# Side-chain replacements in a nanobody against an ArsR family regulator

The target is an ArsR family transcriptional regulator from Desulfobulbaceae, or possibly one domain of it: MRIYDLVMKDIADILKGLSEEVRLRLLLLLHRHGELCVCELIGALGLPQSTISRHLAYLKHSGWVTGSRRGAWMHYRLAPNPEPLRREILSALAGEAKNRAEVQQDEVNLALYLQNKTNQERCR

The starting binder is a nanobody (VHH): EVQLVESGGGLVQPGGSLRLSCAASGRTSSLLSMGWFRQAPGKGRELVASINTGNGATYYPDSVEGRFTISRDNAKRMVYLQMNSLRAEDTAVYYCAARGYDPSGNLIIYWGQGTQVTVSS

A model of the two together, with the target as the first chain:
Amino acid sequence: MRIYDLVMKDIADILKGLSEEVRLRLLLLLHRHGELCVCELIGALGLPQSTISRHLAYLKHSGWVTGSRRGAWMHYRLAPNPEPLRREILSALAGEAKNRAEVQQDEVNLALYLQNKTNQERCR
Amino acid sequence: EVQLVESGGGLVQPGGSLRLSCAASGRTSSLLSMGWFRQAPGKGRELVASINTGNGATYYPDSVEGRFTISRDNAKRMVYLQMNSLRAEDTAVYYCAARGYDPSGNLIIYWGQGTQVTVSS
């Protein structure tokens, strides 16, 4: 049984997870692609591994994503069975962001990274 | 393994429509997302549509937004790309792609062999 009894502090904490451009971009990629490893997220955003990992850790602790280790790299996905508020917010963000230049560039960079993966060893 | 086979490419006039199909076989239940890439002569591959196999979320770049639609038929293990209002710049080889885990647990992308779409001016 799932019961979502959110108080205003919980709502504020959910929104705080989203108050950073890098975290929004990470969530949107995971929303569209399912599960991605840290190396793929680095390739998409073009940011240092330490920056990407810090923001993923924040998203994990704030309930937006879950992680699992596969080989040398952590893999991340959206947390399963989210509260209705999280689903509604993410849907709205995805709609607003679909034509934004930053989101388009992240998708281009991710696609370039993925098509070259056999030449660059898989996420190891 | 996962095998992807595209079909439906061909020659079409500007303003016309075409529907590409991608048949997926093998271990398809572990796929995380599927999509279509295209490659014009002398250019790299670019993503033109993707769909998350879990939640159904889609993505399209600006160049095709409003003209192309990706859809999936889980029962038939098919992914489609409906292309409307085609333009000369849409001429390319179109590849079906899928992301998922290989038998060793590595996250990889599977590629089809591609199907040619030519929009004649």

The site includes the target's helical H31 to H33, the nearby acids E35 and E40, strand residues R70 and H75, and helical residues from K98 to Q115. Numbering runs sequentially along each chain and follows no antibody scheme.

Every structure and outcome here comes from computation, not measurement. Each step modifies the working design, the best so far, and is compared with it.

## Step 1: I to R at position 51, N to H at position 55

Problem: What do these two CDR2 replacements do together?

Solution: Computed binding goes down. Binder I51 only grazes target R32, as binder N55 does target H31, yet the variant has no reliable pose. Neither replacement can be blamed individually.

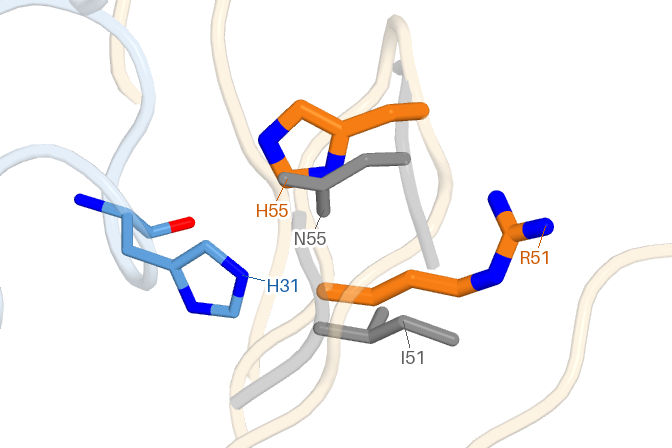
I to R at position 51 and N to H at position 55 near target H31, with old side chains gray, new ones orange and the target blue. Each close-up shows one of several predicted models, with close polar atoms joined by dashes; the text counts only contacts that most of the models share.

## Step 2: N to Y at position 52

Problem: How does an aromatic ring fare at this CDR2 position?

Solution: It is predicted to be harmful. Binder N52 hydrogen-bonds to the backbone of target H31, and with tyrosine the docking becomes uncertain. The ring probably cannot reproduce the short amide's geometry.

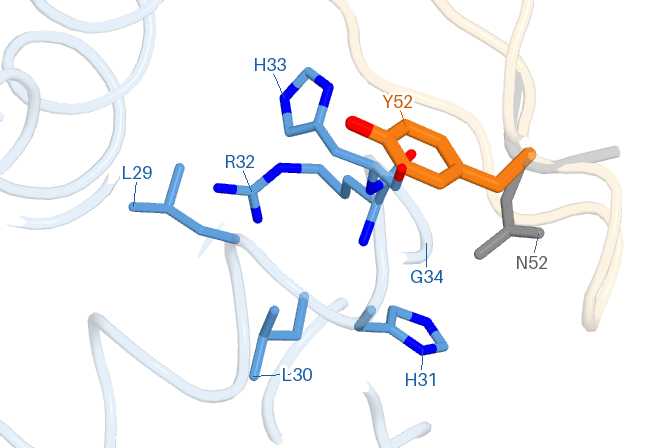
N to Y at position 52, overlaid on the working design's pose beside target L29 to G34.

## Step 3: A to H at position 57

Problem: What follows when this CDR2 alanine becomes histidine?

Solution: The predicted effect is negative. Binder A57 rests against target H31, while the variant finds no convincing placement. There may be too little room for a ring.

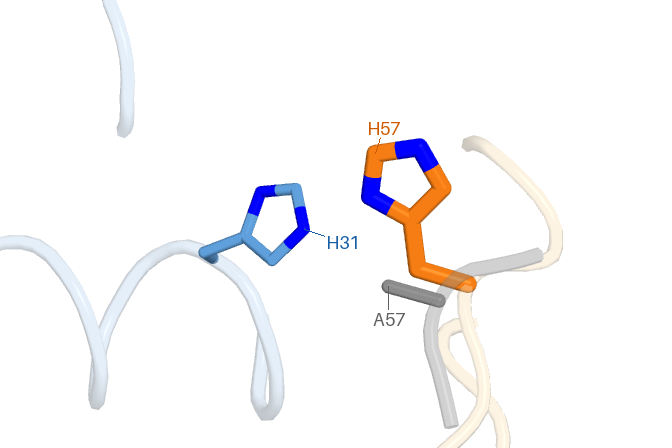
A to H at position 57, beside target H31.

## Step 4: L to Y at position 32

Problem: How does tyrosine compare with leucine in CDR1?

Solution: Tyrosine is computed to be unfavorable. Binder L32 lies against target E35, and the replacement leaves the complex poorly defined, perhaps by crowding that target loop.

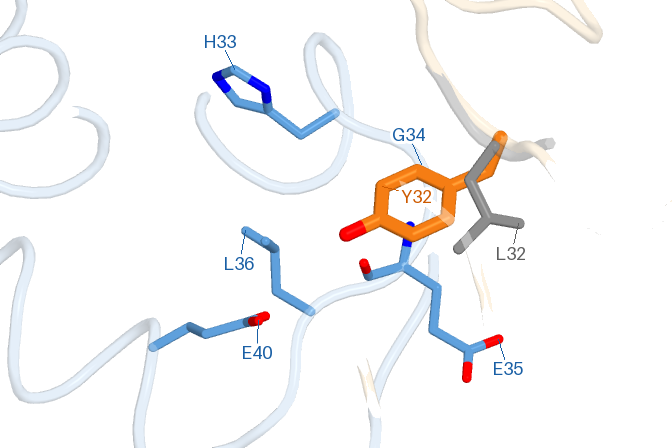
L to Y at position 32, overlaid on the working design's pose near target H33 to L36 and E40.

## Step 5: S to I at position 33

Problem: What does a branched, nonpolar side chain do at this CDR1 position?

Solution: It sends computed binding down. Binder S33 sits against target H33, but no dependable pose emerges with isoleucine. A small or polar residue may suit this spot better.

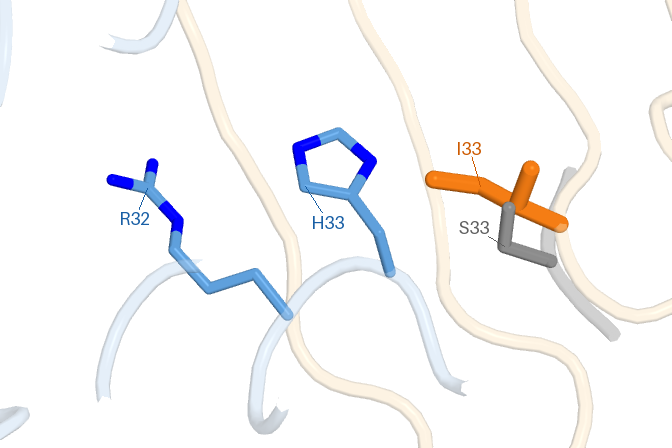
S to I at position 33, with target R32 and H33.

## Step 6: I to L at position 51

Problem: Does exchanging isomers in CDR2 matter?

Solution: Yes, the predicted effect is negative. Binder I51 hardly reaches target R32, so its contacts do not explain why the leucine variant cannot be placed reliably.

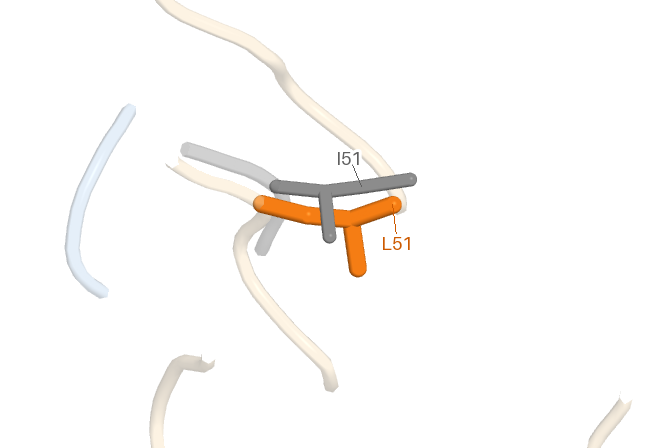
I to L at position 51, with no target residue near enough to draw.

## Step 7: Y to R at position 101

Problem: What happens when this CDR3 tyrosine becomes arginine?

Solution: Arginine is predicted to be harmful. Binder Y101 both touches and hydrogen-bonds to target E35 and R70, whereas the variant's placement is uncertain. The broad guanidinium group may fit poorly beside target R70.

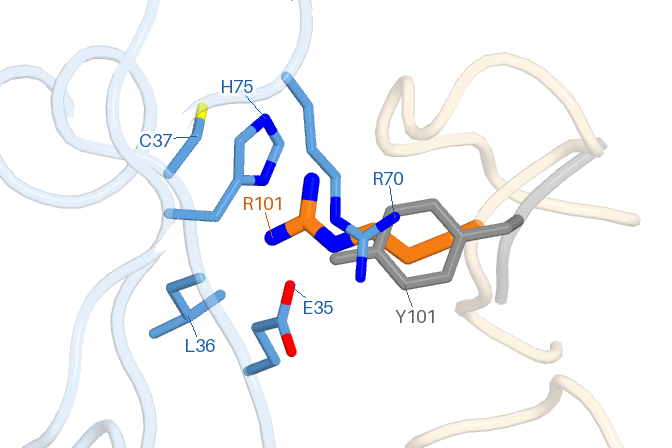
Y to R at position 101, overlaid on the working design's pose near target E35, R70 and H75.

## Step 8: A to S at position 57, Y to E at position 101

Problem: How does a CDR2 hydroxyl combine with a CDR3 acid?

Solution: The pair is computed to be unfavorable. Binder A57 meets target H31 and binder Y101 spans target E35 and R70, but the variant yields no trustworthy complex. Repulsion from E35 is plausible, though the serine could also contribute.

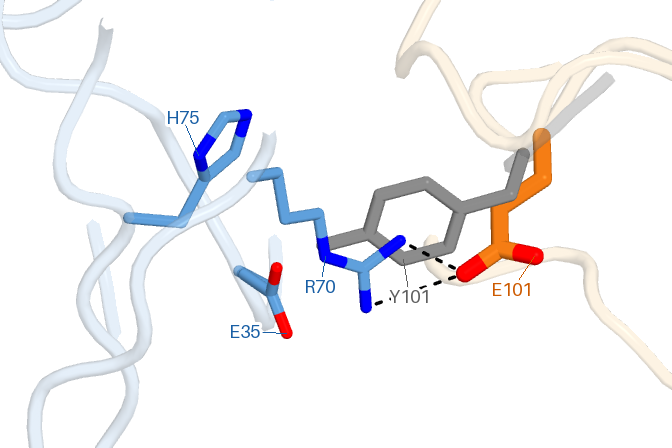
Y to E at position 101, with target E35, R70 and H75.

## Step 9: N to L at position 106

Problem: What comes of trading a CDR3 amide for a hydrocarbon?

Solution: Computed binding goes up sharply, and L106 enters the working design. Binder N106 lies against target R122, whereas leucine meets target R124, whose nonpolar stem probably suits it. Elsewhere, binder A57 gains contact with target R32, and a hydrogen bond to target Q104 passes from binder D62 to the backbone of binder Y60.

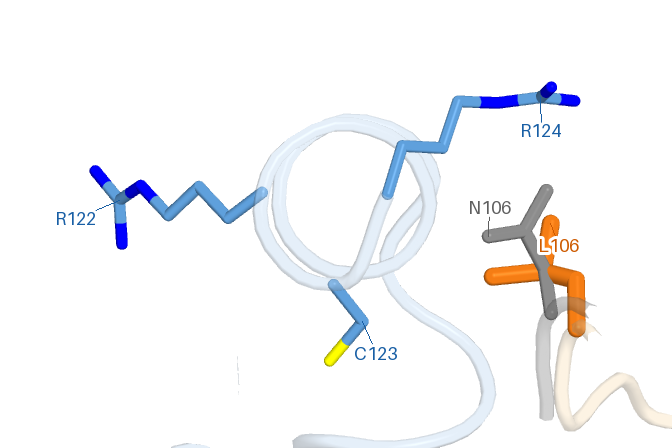
N to L at position 106, beside target R122, C123 and R124.

## Step 10: L to K at position 32, L to Y at position 107

Problem: What results from replacing these leucines in CDR1 and CDR3?

Solution: The predicted effect is strongly negative. Binder L32 and L107 lean on target E35 and H75 respectively, and without them the docking is unresolved. This step cannot separate their effects.

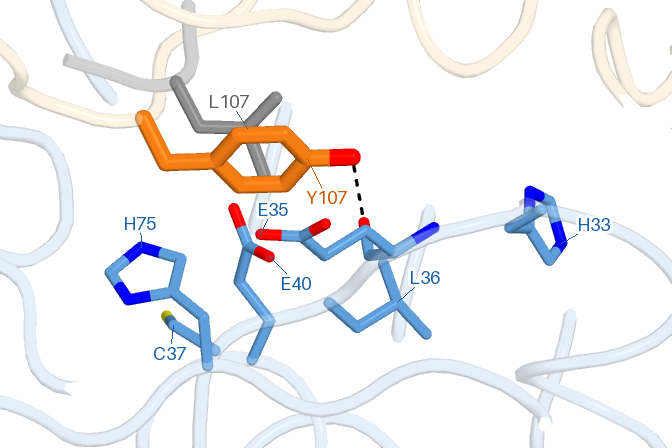
L to Y at position 107, near target L36, C37 and H75.

## Step 11: T to L at position 58, L to P at position 106

Problem: How do a CDR2 leucine and a CDR3 proline fare together?

Solution: They are predicted to be very harmful. Binder T58 only brushes target R32, while binder L106 rests on target R124. The variant lacks a reliable pose; proline may distort CDR3, but it is not tested alone.

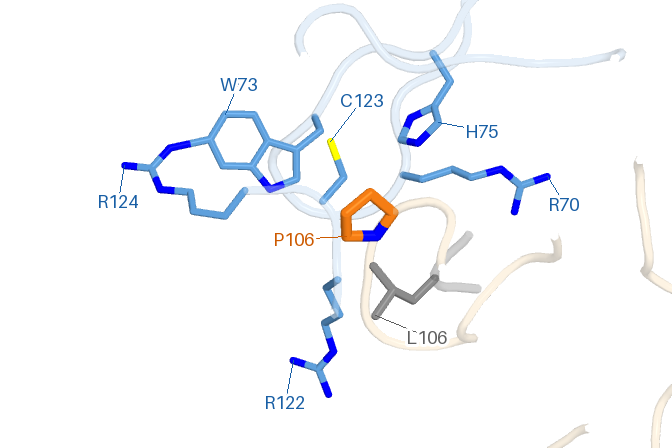
L to P at position 106, near target R70, W73 and R124.

## Step 12: L to N at position 32, G to Q at position 105

Problem: What do new amides in CDR1 and CDR3 do?

Solution: Computed binding goes down steeply. Binder L32 contacts target E35 and binder G105 skims target R70, but the variant cannot be positioned with confidence. Lost leucine packing or lost glycine flexibility could be responsible.

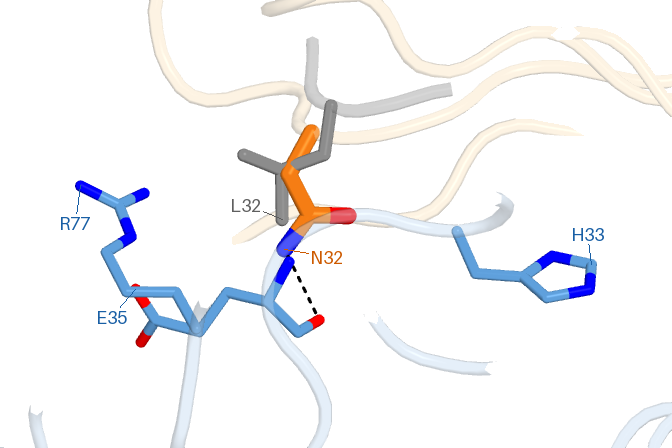
L to N at position 32, with target H33, E35 and R77.

## Step 13: L to Y at position 107

Problem: How does this CDR3 replacement behave alone?

Solution: It is computed to be highly unfavorable. Binder L107 nestles against target H75, and tyrosine, possibly too bulky, leaves no credible pose. This replacement could by itself account for step 10, so the effect of lysine at position 32 stays unknown.

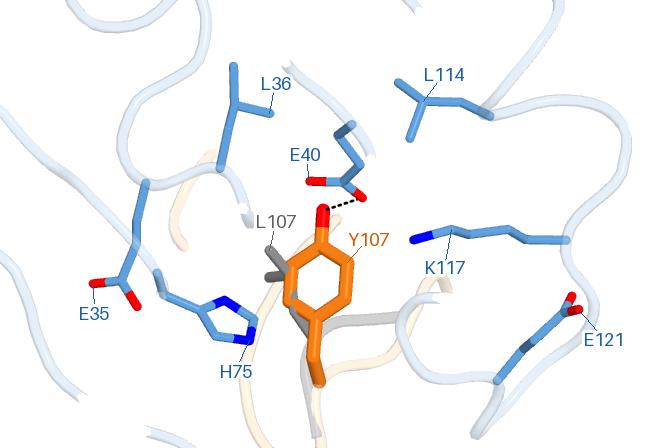
L to Y at position 107, among target L36, H75, L114 and K117.

## Step 14: I to P at position 109

Problem: What does proline do near the end of CDR3?

Solution: Its predicted effect is large and negative. Binder I109 now makes only glancing contact with target L114 and Q120, yet the variant's docking is uncertain. Proline removes a backbone hydrogen-bond donor and restricts rotation, which may misshape the loop.

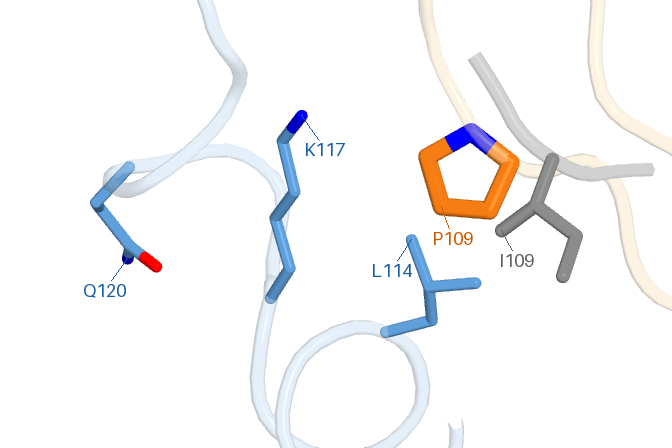
I to P at position 109, near target L114, K117 and Q120.

## Step 15: I to L at position 109

Problem: What does leucine do at the same position?

Solution: It is predicted to be helpful and is carried forward. Binder L109 settles against target L114, which isoleucine only grazes, although binder A57 loses contact with target R32. Branching farther from the backbone probably improves the nonpolar fit.

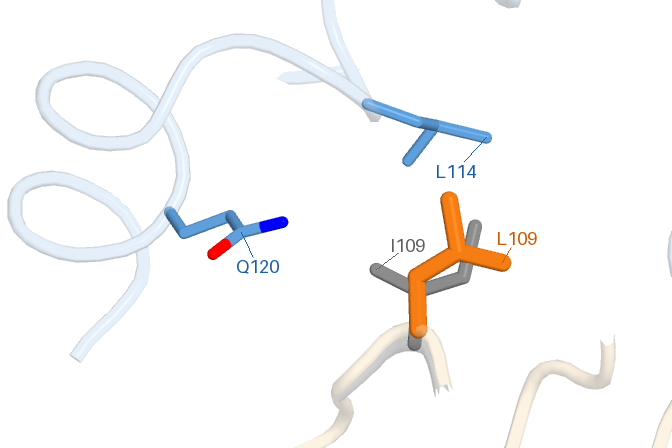
I to L at position 109, with target L114 and Q120.

## Step 16: Y to K at position 101

Problem: What happens when this CDR3 tyrosine becomes lysine?

Solution: The predicted effect is positive, so K101 joins the working design. Tyrosine's hydrogen bonds to target E35 and R70 give way to a salt bridge with E35, and binder L107 gains contact with target L36. These gains apparently outweigh the nearby positive charges of target R70 and R77.

Charge alone is an incomplete explanation, given arginine's result in step 7. Lysine's smaller tip may fit better, but the working design has also changed since then.

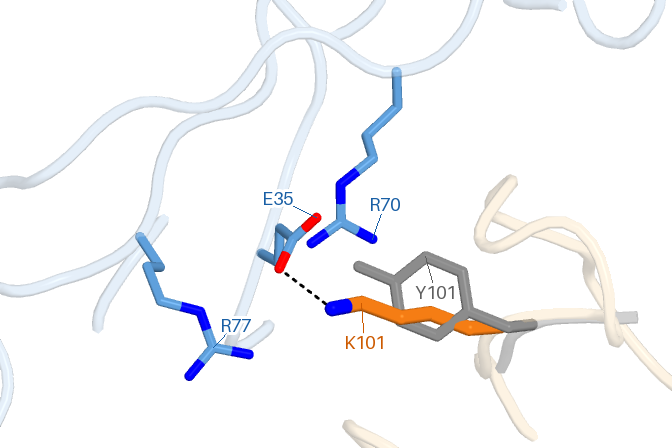
Y to K at position 101, with target E35, R70 and R77.

## Step 17: T to D at position 58, L to Y at position 106

Problem: How does a CDR2 acid combine with a CDR3 ring?

Solution: The pair is computed to be favorable, and both are kept. Binder L106 by now touches target R70 and R124, and tyrosine extends this to target G71. Binder D58, like threonine, scarcely reaches target R32. Broader packing is a possible reason, but neither replacement is tested separately.

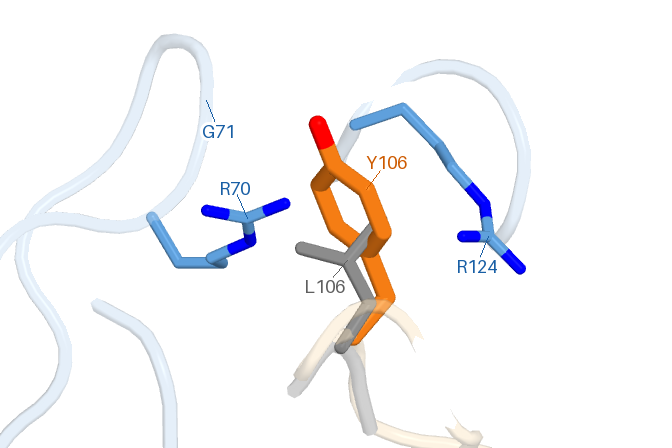
L to Y at position 106, with target R70, G71 and R124.

## Step 18: R to K at position 99

Problem: How do the two basic side chains compare at this CDR3 position?

Solution: With lysine, computed binding goes down, so R99 stays. Lysine retains the salt bridge to target E40 and touches target L36, but loses the hydrogen bonds to the backbone of target H33 and E35. Arginine's several donors probably matter here.

Other contacts shift too. Binder D102 moves its salt bridge from target R124 to R122, binder Y106 leaves R124 and hydrogen-bonds to the backbone of target G71, and binder K101 adds packing against target E35.

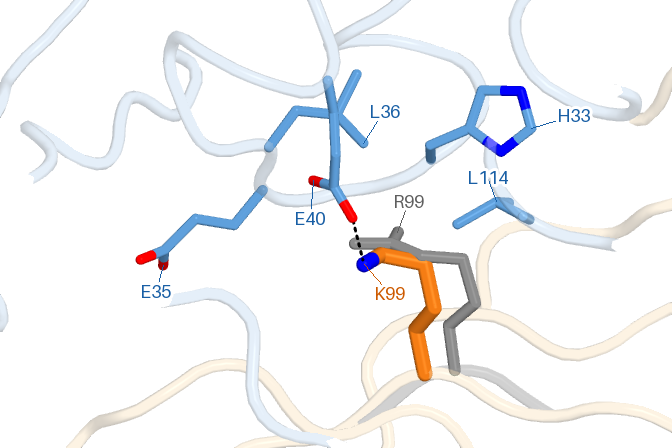
R to K at position 99, near target H33, E35, L36 and E40.

## The resulting design

The best design is that of step 17, with predicted binding far above the start and a confidently modelled interface. It carries T to D at position 58, Y to K at position 101, N to Y at position 106 and I to L at position 109.

Final sequence: EVQLVESGGGLVQPGGSLRLSCAASGRTSSLLSMGWFRQAPGKGRELVASINTGNGADYYPDSVEGRFTISRDNAKRMVYLQMNSLRAEDTAVYYCAARGKDPSGYLILYWGQGTQVTVSS

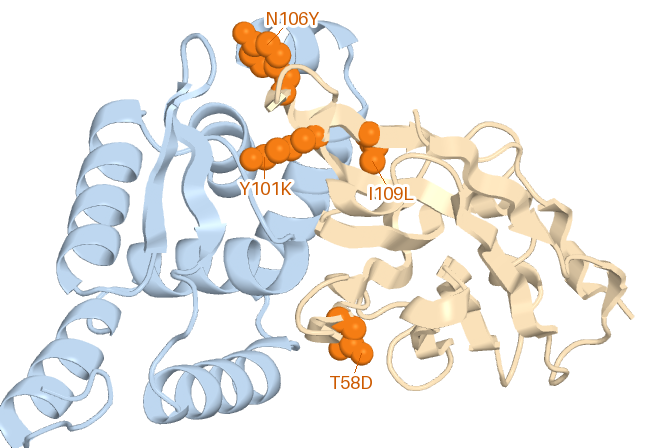
The final complex, with the target pale blue, the binder pale orange and the replaced side chains as orange spheres.

## What this target wants from a binder

In CDR3, the predictions favor specific basic residues facing the target's acids: arginine at 99 for target E40 and the backbone of H33 and E35, and lysine at 101 for E35. Binder D102 adds a salt bridge to target R124. For packing, they favor leucine or tyrosine at 106 (the latter tried only with binder D58) against target R70 and R124, leucine at 107 against target L36 and H75, and leucine at 109 against target L114.

Around target H31 to E35, they favor keeping the binder's nonpolar L32 and I51, small S33 and A57, and hydrogen-bonding N52. Binder Y59 and framework residues including F37, R45, E65 and W111 contact the target between K98 and Q115, though no step tests them.

The predictions argue against bulkier residues at binder positions 32, 33, 52, 57 and 107, and against proline at 109 and possibly 106. Even similar side chains deserve separate tests: leucine for isoleucine is predicted to be helpful at 109 but harmful at 51, and lysine does not stand in for arginine at 99.